Target, a hydrogenase maturation protease from Bacillota: MAVKCIAIGNRIMGDDGIGIIIVENLYDRLRRKKIEIIYGESDIEYVLDFIEDGDFIFILDAAYYGKSPGTVTFVSINDRPIFYQEIFSQHQPNLLSYLRNLGKYYNKEVEGYFIGIEIEKIDFGFDISNNLNKQLIHICEKIYQFICEKVEHLNR

Starting binder: MTEELEKELAKLKKILTEMWAELQELQRKHAEQLLFGDIKDKESKKERKKTRKEIRKLKKKMEEQLIAVEELEEEIEENQ

A model of the two together, with the target as the first chain:
Amino acid sequence: MAVKCIAIGNRIMGDDGIGIIIVENLYDRLRRKKIEIIYGESDIEYVLDFIEDGDFIFILDAAYYGKSPGTVTFVSINDRPIFYQEIFSQHQPNLLSYLRNLGKYYNKEVEGYFIGIEIEKIDFGFDISNNLNKQLIHICEKIYQFICEKVEHLNR
Amino acid sequence: MTEELEKELAKLKKILTEMWAELQELQRKHAEQLLFGDIKDKESKKERKKTRKEIRKLKKKMEEQLIAVEELEEEIEENQ
Repeated sequence: MAVKCIAIGNRIMGDDGIGIIIVENLYDRLRRKKIEIIYGESDIEYVLDFIEDGDFIFILDAAYYGKSPGTVTFVSINDRPIFYQEIFSQHQPNLLSYLRNLGKYYNKEVEGYFIGIEIEKIDFGFDISNNLNKQLIHICEKIYQFICEKVEHLNR
Repeated sequence: MTEELEKELAKLKKILTEMWAELQELQRKHAEQLLFGDIKDKESKKERKKTRKEIRKLKKKMEEQLIAVEELEEEIEENQ
């Protein structure tokens, strides 16, 4: 079993890159915890190739749950119907199909969490919104603490 | 002239929007190949590899286009 952190999003679509930016900010801290890091962006097959049977995964992606920008939502990937609807991102509708079918078509059974970061806007641009940038440190710490808590639970 | 720069900016943004639509279609095509293909079949794998290469090429062109858009936006701001 390995612990893997997967960043999803588009670097050229403003806030849609938030998951990538967060993982980049946490990189050294996650690696010190022996957490493997995958910058999947929008290449789902690359992500699937890195996921192995029995892995514990954290998937970071932009969210559209209708909450204030910067709100972080943690959702178990094993919570089948509600989970797939709640984490449906604009840039990867096929991600839900693959996660739903990992066990059936890919012989991979995994546990973990989707970590959704509510965003302000999607628009062409390399930078996240000022709103998210102001919250970035807080968001990173909240996500890091969650990951650490789940990893510590696995080791017990 | 600022007006001519604004027209060129609109043209560049339209091209970028068209590239985005093309990218979404390629992503959908790749998803179908993964979902409905035999993941271990050599021909299916070859087709997915081709599609992924097209996606990577298009994403690189979109990054270059976005750089051009941002440079023109900066030029327009400097002339205001």

All structures and outcomes here are computed predictions, untested by experiment.

## Trial 1

Would the Leu66Tyr/Glu70Arg binder be predicted to bind more weakly or more strongly than the template (the best design so far, initially the starting binder)?

Result: Much more weakly, most likely. In the binder's second helix, Leu66 packs against target Ile12, Phe124, Gly125 and Phe126. Tyrosine loses Ile12, while Arg70 and the unchanged binder Ile67 lose Phe126. The bulky ring or the reversed charge may disturb the fit against this largely hydrophobic patch.

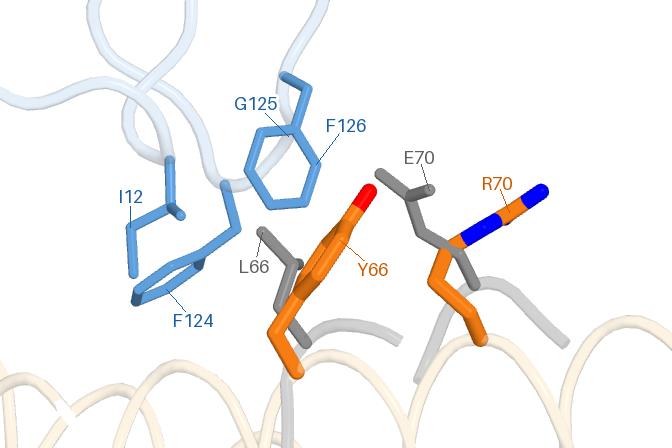
Leu66Tyr and Glu70Arg, with old side chains gray, new ones orange, and target Ile12, Phe124, Gly125 and Phe126 blue. Throughout, dashed lines are the polar contacts of just the one model drawn; only those that persist from model to model count as bonds in the text.

## Trial 2

Assuming the Gln24Lys/Met62Phe/Glu63Ala/Glu70Ser variant were built, would it be expected to beat the template at binding?

Result: Probably not; it would fall far short. In the template, Met62 rests on target Ile12 and Glu70 on Phe126, while Gln24 and Glu63 only graze the target. The variant cannot be placed reliably, so its contacts offer no explanation.

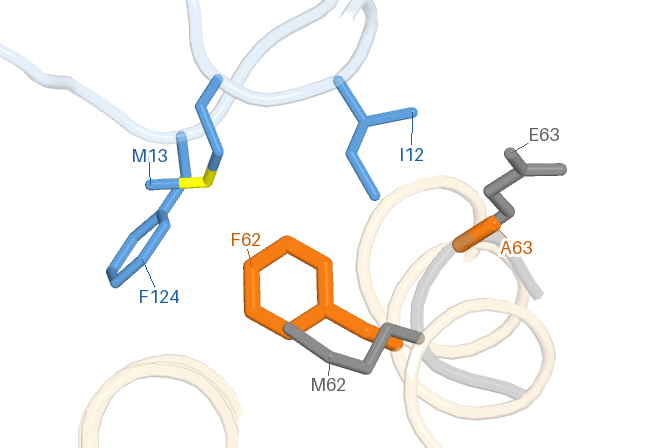
Met62Phe and Glu63Ala beside target Ile12, Met13 and Phe124.

## Trial 3

Is predicted binding preserved in the Leu34Tyr/Ser44Asn variant?

Result: Yes, essentially preserved. In the first helix, Tyr34 keeps leucine's contacts with target Glu45 and Leu48 and adds Tyr98 and Asn101, but gives up a backbone hydrogen bond to Tyr106. Binder His30 gains target Tyr98, while binder Gln27 loses its bond to Ser42, so gains and losses may cancel. Binder position 44 makes no lasting contact either way. The template stays.

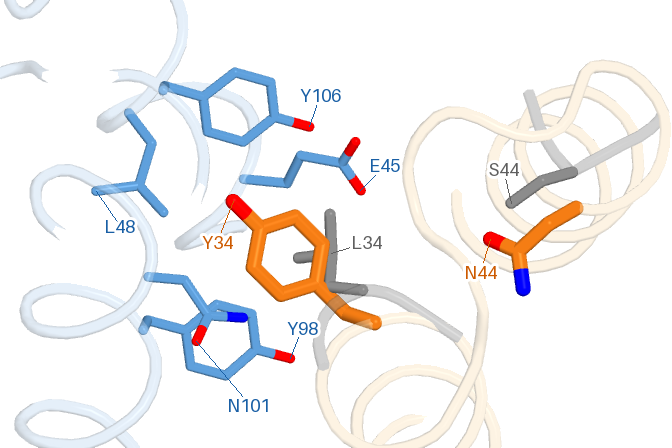
Leu34Tyr and Ser44Asn with target Glu45, Leu48, Tyr98, Asn101 and Tyr106.

## Trial 4

Would the Leu34Tyr/Leu35Phe variant be expected to bind more weakly than the template, or more strongly?

Result: More strongly, most likely. Binder Leu35 only brushes the target, whereas Phe35 lies against Asn94, Ser97 and Tyr98 on a target helix. Tyr34 contacts target Glu45 and Tyr98, and the binder's loop gains contacts with target Tyr105 and Tyr106. Since Leu34Tyr brings no net gain alongside Ser44Asn, the broad ring of Phe35 probably makes the difference, perhaps together with Tyr34. Both replacements enter the template.

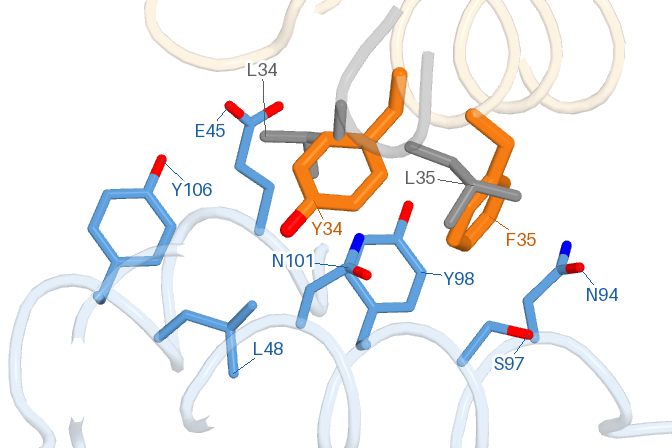
Leu34Tyr and Leu35Phe with target Glu45, Asn94, Ser97 and Tyr98.

## Trial 5

If built, would the Leu16Trp/Thr17Leu/Phe35Leu/Arg52Tyr variant beat the template in predicted binding?

Result: Probably not; it would trail badly. No dependable bound structure emerges. The binder gives up the Phe35 ring and Arg52's salt bridge to target Asp43, and tryptophan may crowd the spot where Leu16 meets target Phe124. Any of these could contribute.

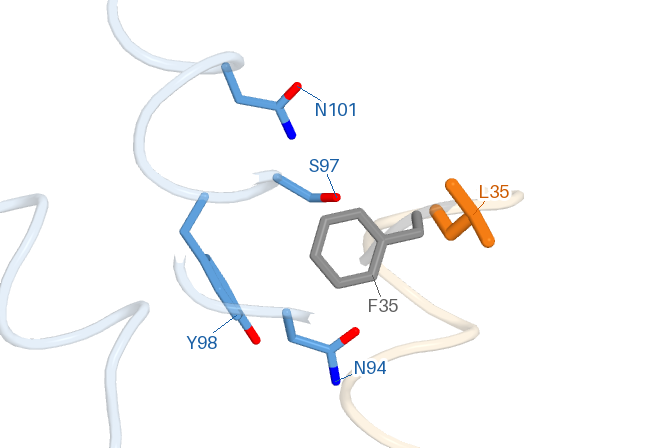
Phe35Leu, laid onto the template's pose, with target Asn94, Ser97, Tyr98 and Asn101.

## Trial 6

Is modelled binding preserved in the His30Lys/Ile39Pro variant?

Result: No, it is greatly reduced. In the first helix, His30 hydrogen-bonds to target Glu45, whereas lysine turns to Asp43 and the Ser42 backbone. In the binder's loop, Pro39 keeps target Tyr106 but loses Asn101 and Tyr105. Binder Phe35 also loses target Asn94 and Tyr98, suggesting that the new salt bridge cannot offset the loosened packing.

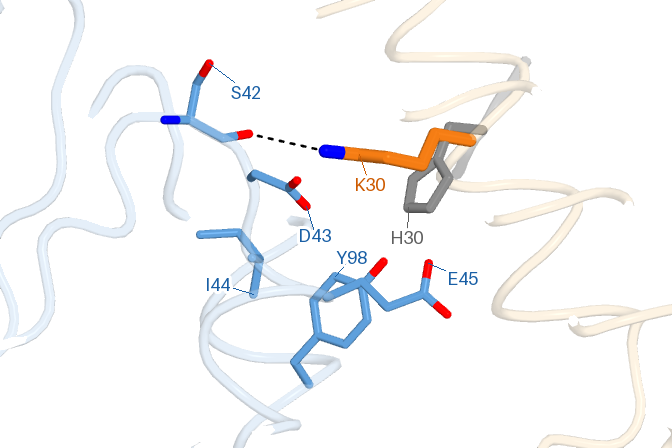
His30Lys with target Ser42, Asp43, Glu45 and Tyr98.

## Trial 7

Would predicted binding be weaker or stronger for the Ala31Glu/Phe36Gln/Ile55Val/Ile67Thr variant than for the template?

Result: Stronger, most likely. Ala31, in the first helix, scarcely reaches target Asn94, but the longer glutamate hydrogen-bonds to it. Binder positions 36 and 55 have no stable contact before or after, and Thr67 retains little of isoleucine's packing against target Phe126. The new bond is a plausible cause, though no variant isolates it. All four replacements enter the template.

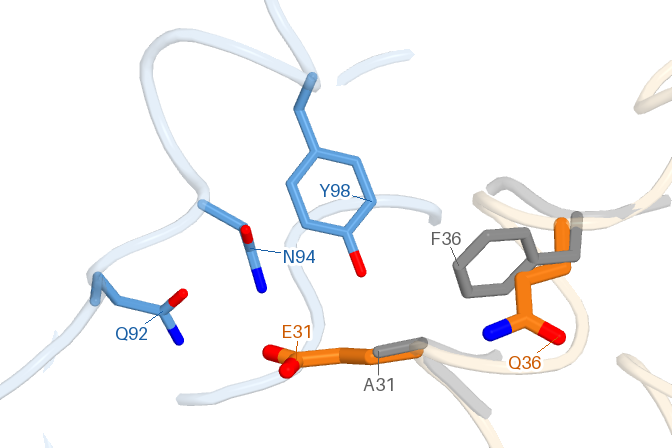
Ala31Glu and Phe36Gln with target Gln92, Asn94 and Tyr98.

## Trial 8

Assuming the Lys40Met/Met62Glu variant were built, would its expected binding beat the template's?

Result: Probably not; it would fall far short. In the loop, Met40 still lies against target Tyr105 and Tyr106 but lacks lysine's hydrogen bond to the Tyr105 backbone. Glu62 still touches target Ile12, setting a charge against a hydrophobic side chain. Either change could be costly.

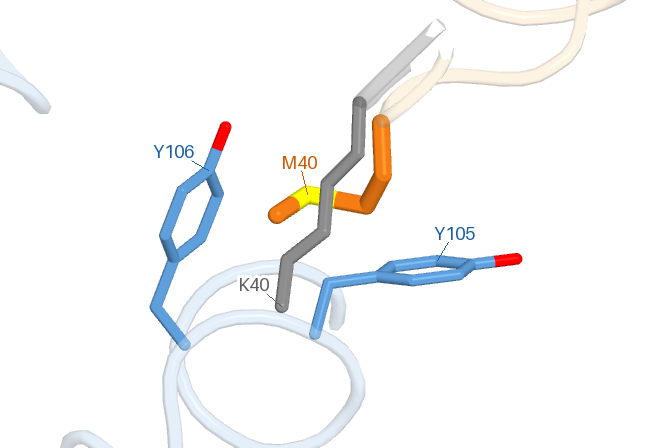
Lys40Met with target Tyr105 and Tyr106.

## Trial 9

Does the Ala21Asn/Glu63Ile variant preserve predicted binding?

Result: Yes, essentially. In the second helix, Ile63 packs against target Phe126, which glutamate only skims, while binder position 21 remains without steady contact. The added packing brings no evident net benefit, and the template stays.

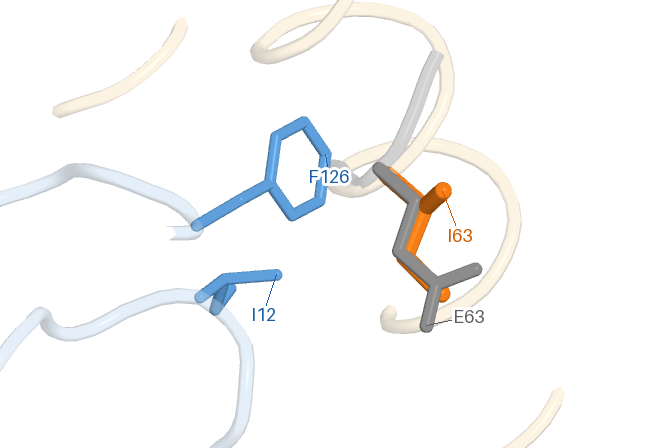
Glu63Ile with target Ile12 and Phe126.

## Trial 10

Would the Tyr34His/Ile39Trp/Leu66Tyr/Glu70Phe variant be predicted to bind more weakly than the template, or more strongly?

Result: Far more weakly, most likely. The replacements alter both ends of the interface: binder Tyr34 and Ile39 by the target's tyrosines, and binder Leu66 and Glu70 by target Phe126. The new rings may fit poorly, but the modelled complex is too uncertain to tell.

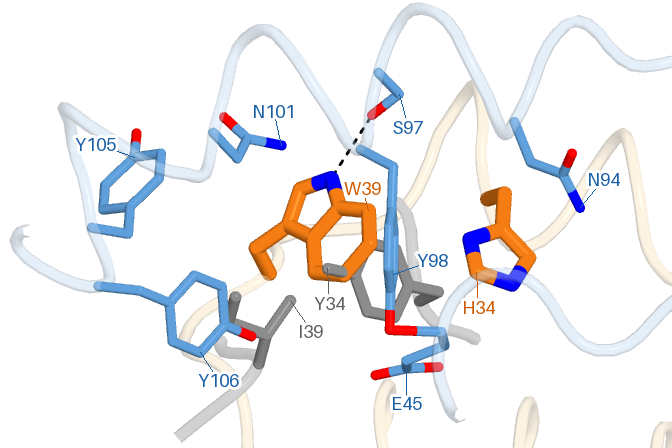
Ile39Trp and Tyr34His with target Glu45, Tyr98, Tyr105 and Tyr106.

## Trial 11

If built, would the His30Phe/Lys59Tyr/Leu66Phe/Thr67Leu variant be expected to bind better than the template?

Result: Probably not; it would be far worse. Phe30 gains packing but cannot make histidine's hydrogen bond to target Glu45. Tyr59 trades lysine's salt bridge to target Glu41 and hydrogen bond to Ser42 for contacts with Asn10, Arg11 and Ile12. Leu67 settles on target Phe126, but Phe66, like Tyr66 earlier, loses target Ile12. Extra hydrophobic surface apparently fails to make up for these losses.

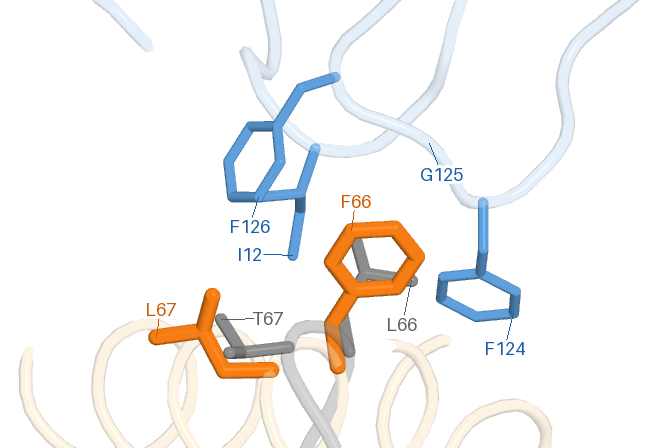
Leu66Phe and Thr67Leu with target Ile12, Phe124, Gly125 and Phe126.

## Trial 12

Is computed binding preserved in the His30Lys/Met62Glu variant?

Result: No, it is sharply reduced. Lys30 again bonds to the target's Ser42 backbone instead of Glu45, and Glu62 again puts a carboxylate against target Ile12, where shedding water is probably costly. Each replacement recurs in poor variants, but neither is tested alone.

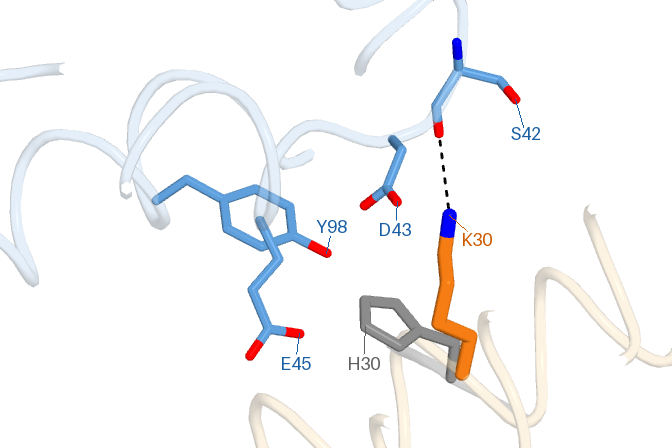
His30Lys beside target Ser42, Asp43, Glu45 and Tyr98.

## Trial 13

Would the Ile39Pro/Lys60Val variant be expected to bind more weakly than the template, or more strongly?

Result: Probably neither; they are roughly equal. Here proline's nonpolar ring keeps isoleucine's contacts with target Tyr105 and Tyr106, and binder position 60 has no steady partner either way. This tolerance points toward His30Lys as the problem in trial 6, although that template was different. Neither replacement is kept.

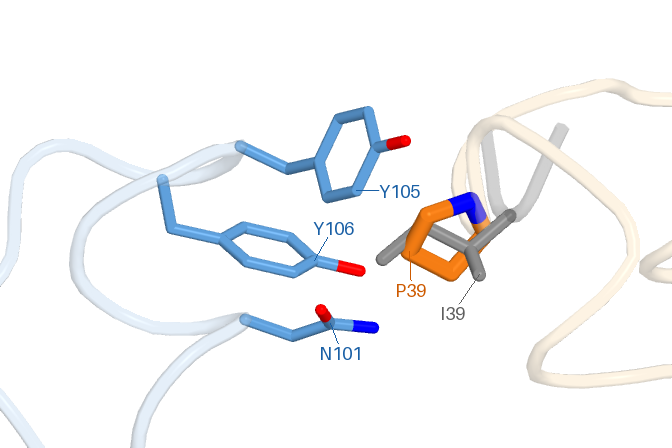
Ile39Pro with target Asn101, Tyr105 and Tyr106.

## Trial 14

Assuming the Arg52Tyr/Glu70Gln variant were built, would it beat the template in predicted binding?

Result: Probably not; it would fall short. In the second helix, Tyr52 still touches target Asp43 but loses the salt bridge to it and the contact with Glu45. Gln70 stays against target Phe126 without glutamate's hydrogen bond to its backbone. The missing polar interactions may explain the decline.

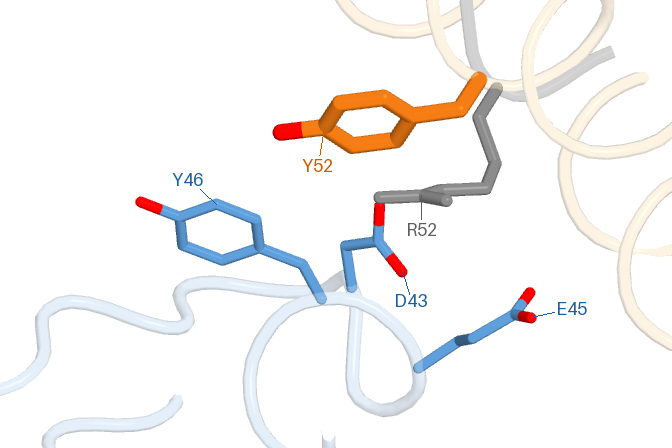
Arg52Tyr with target Asp43, Glu45 and Tyr46.

## Trial 15

Is predicted binding preserved in the Leu16Phe/Glu63Phe variant?

Result: No, it is reduced. In the first helix, Phe16 keeps target Phe124 and adds Ile12. Phe63 presses against target Ile12 and Phe126, which glutamate hardly touches. These gains do not explain the decline, though two large rings might crowd the patch.

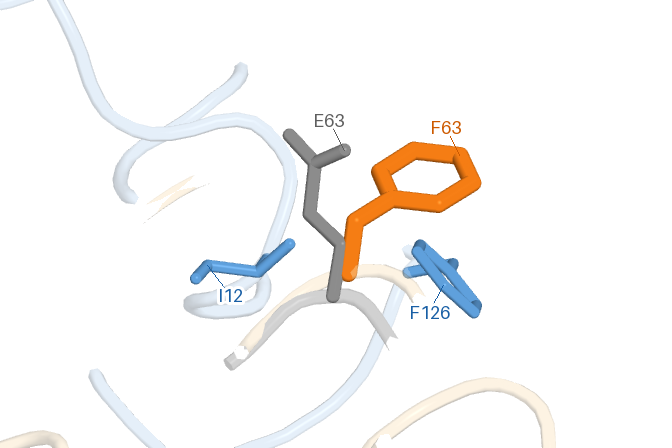
Glu63Phe with target Ile12 and Phe126.

## Trial 16

Would modelled binding be weaker or stronger for the Ile39Pro/Ser44Asn/Lys59Ser/Glu71Ala variant than for the template?

Result: Probably neither; it is about the same. Pro39 again holds target Tyr105 and Tyr106, and binder positions 44 and 71 make no lasting contact. Ser59 loses lysine's bonds to target Glu41 and Ser42. These may be dispensable, or offset by new contacts from binder Phe35 and Asp38 to target Asn101 and Tyr105, respectively. The template stays.

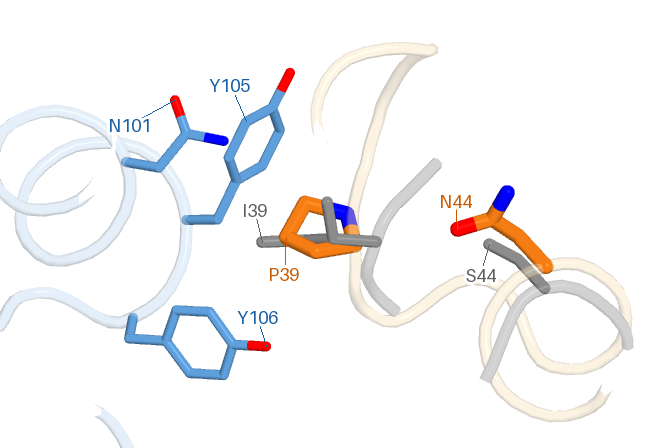
Ile39Pro and Ser44Asn with target Asn101, Tyr105 and Tyr106.

## Trial 17

If built, would the Leu16Pro/Thr17Ser/Phe35Tyr/Leu66Arg variant be predicted to beat the template at binding?

Result: Probably not; it would lag far behind. Binder Leu16 and Leu66 both rest on target Phe124 in the template. Proline could distort the first helix, and arginine would bring charge to the hydrophobic patch, but without a trustworthy bound structure these remain guesses.

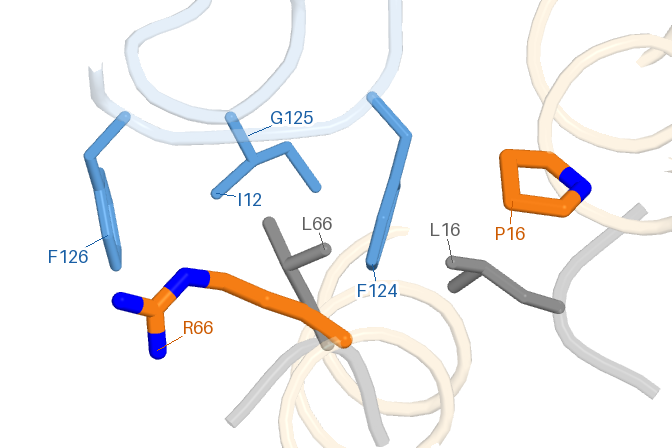
Leu66Arg and Leu16Pro with target Ile12, Phe124, Gly125 and Phe126.

## Trial 18

Is expected binding preserved in the Leu16Trp/Glu31Leu/Phe35Val/Lys59Thr variant?

Result: No, it is greatly reduced. Leu31 cannot supply glutamate's hydrogen bond to target Asn94, Val35 offers the target helix less surface than phenylalanine, and Trp16 adds bulk near target Phe124. Thr59 cannot form a salt bridge with target Glu41. The variant's placement is uncertain, leaving the cause unresolved.

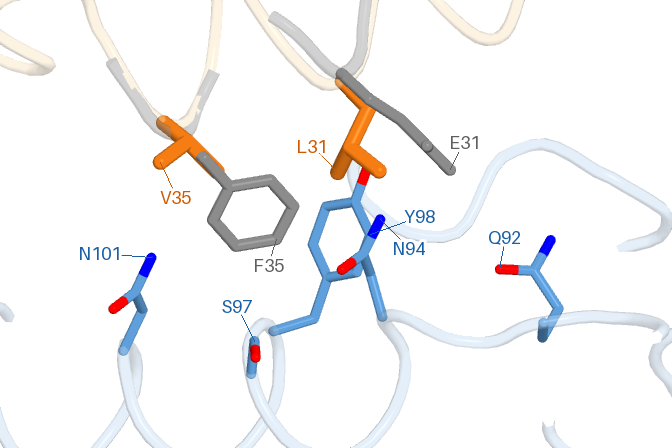
Glu31Leu and Phe35Val, laid onto the template's pose, with target Asn94, Ser97 and Tyr98.

## What this target wants

The best design comes from trial 7. It carries Ala31Glu, Leu34Tyr, Leu35Phe, Phe36Gln, Ile55Val and Ile67Thr, and is predicted to bind far better than the starting binder.

Final binder: MTEELEKELAKLKKILTEMWAELQELQRKHEEQYFQGDIKDKESKKERKKTRKEVRKLKKKMEEQLTAVEELEEEIEENQ

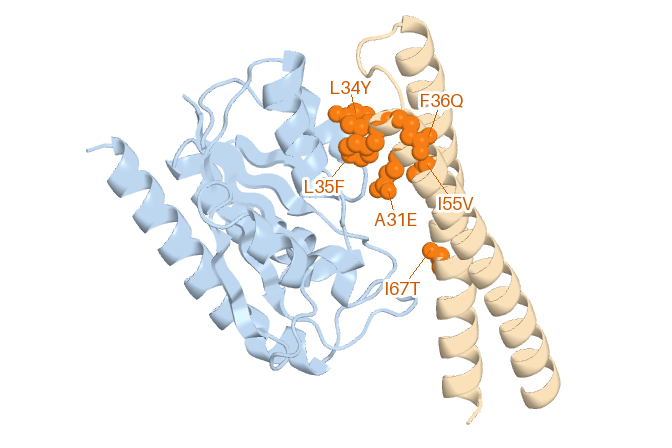
The final complex, with the target pale blue, the binder pale orange and side chains that differ from the start as orange spheres.

At the target's hydrophobic patch of Ile12, Met13, Phe124 and Phe126, the predictions favor keeping the binder's nonpolar Leu16, Met62 and Leu66, with Glu70 bonding to the target backbone. Binder Trp20 also packs here but is never varied.

Along the target's acidic stretch from Glu41 to Glu45, they favor hydrogen-bonding and positively charged partners, notably binder His30 and Arg52. Binder Gln27 and Arg48 make similar contacts but go untested, while Lys59 appears replaceable in at least one combination.

From target Asn94 to Tyr106, they favor aromatic rings at binder positions 34 and 35, probably helped by a hydrogen-bonding glutamate at 31. Isoleucine or proline suits binder position 39, and lysine at 40 reaches the target backbone.

The predictions disfavor combinations that put aromatic rings at binder positions 16, 62 or 66, add charge at 62 or 66, replace His30 or Arg52, or shrink Phe35. Every trial changes several residues, so each of these single-position preferences is an inference.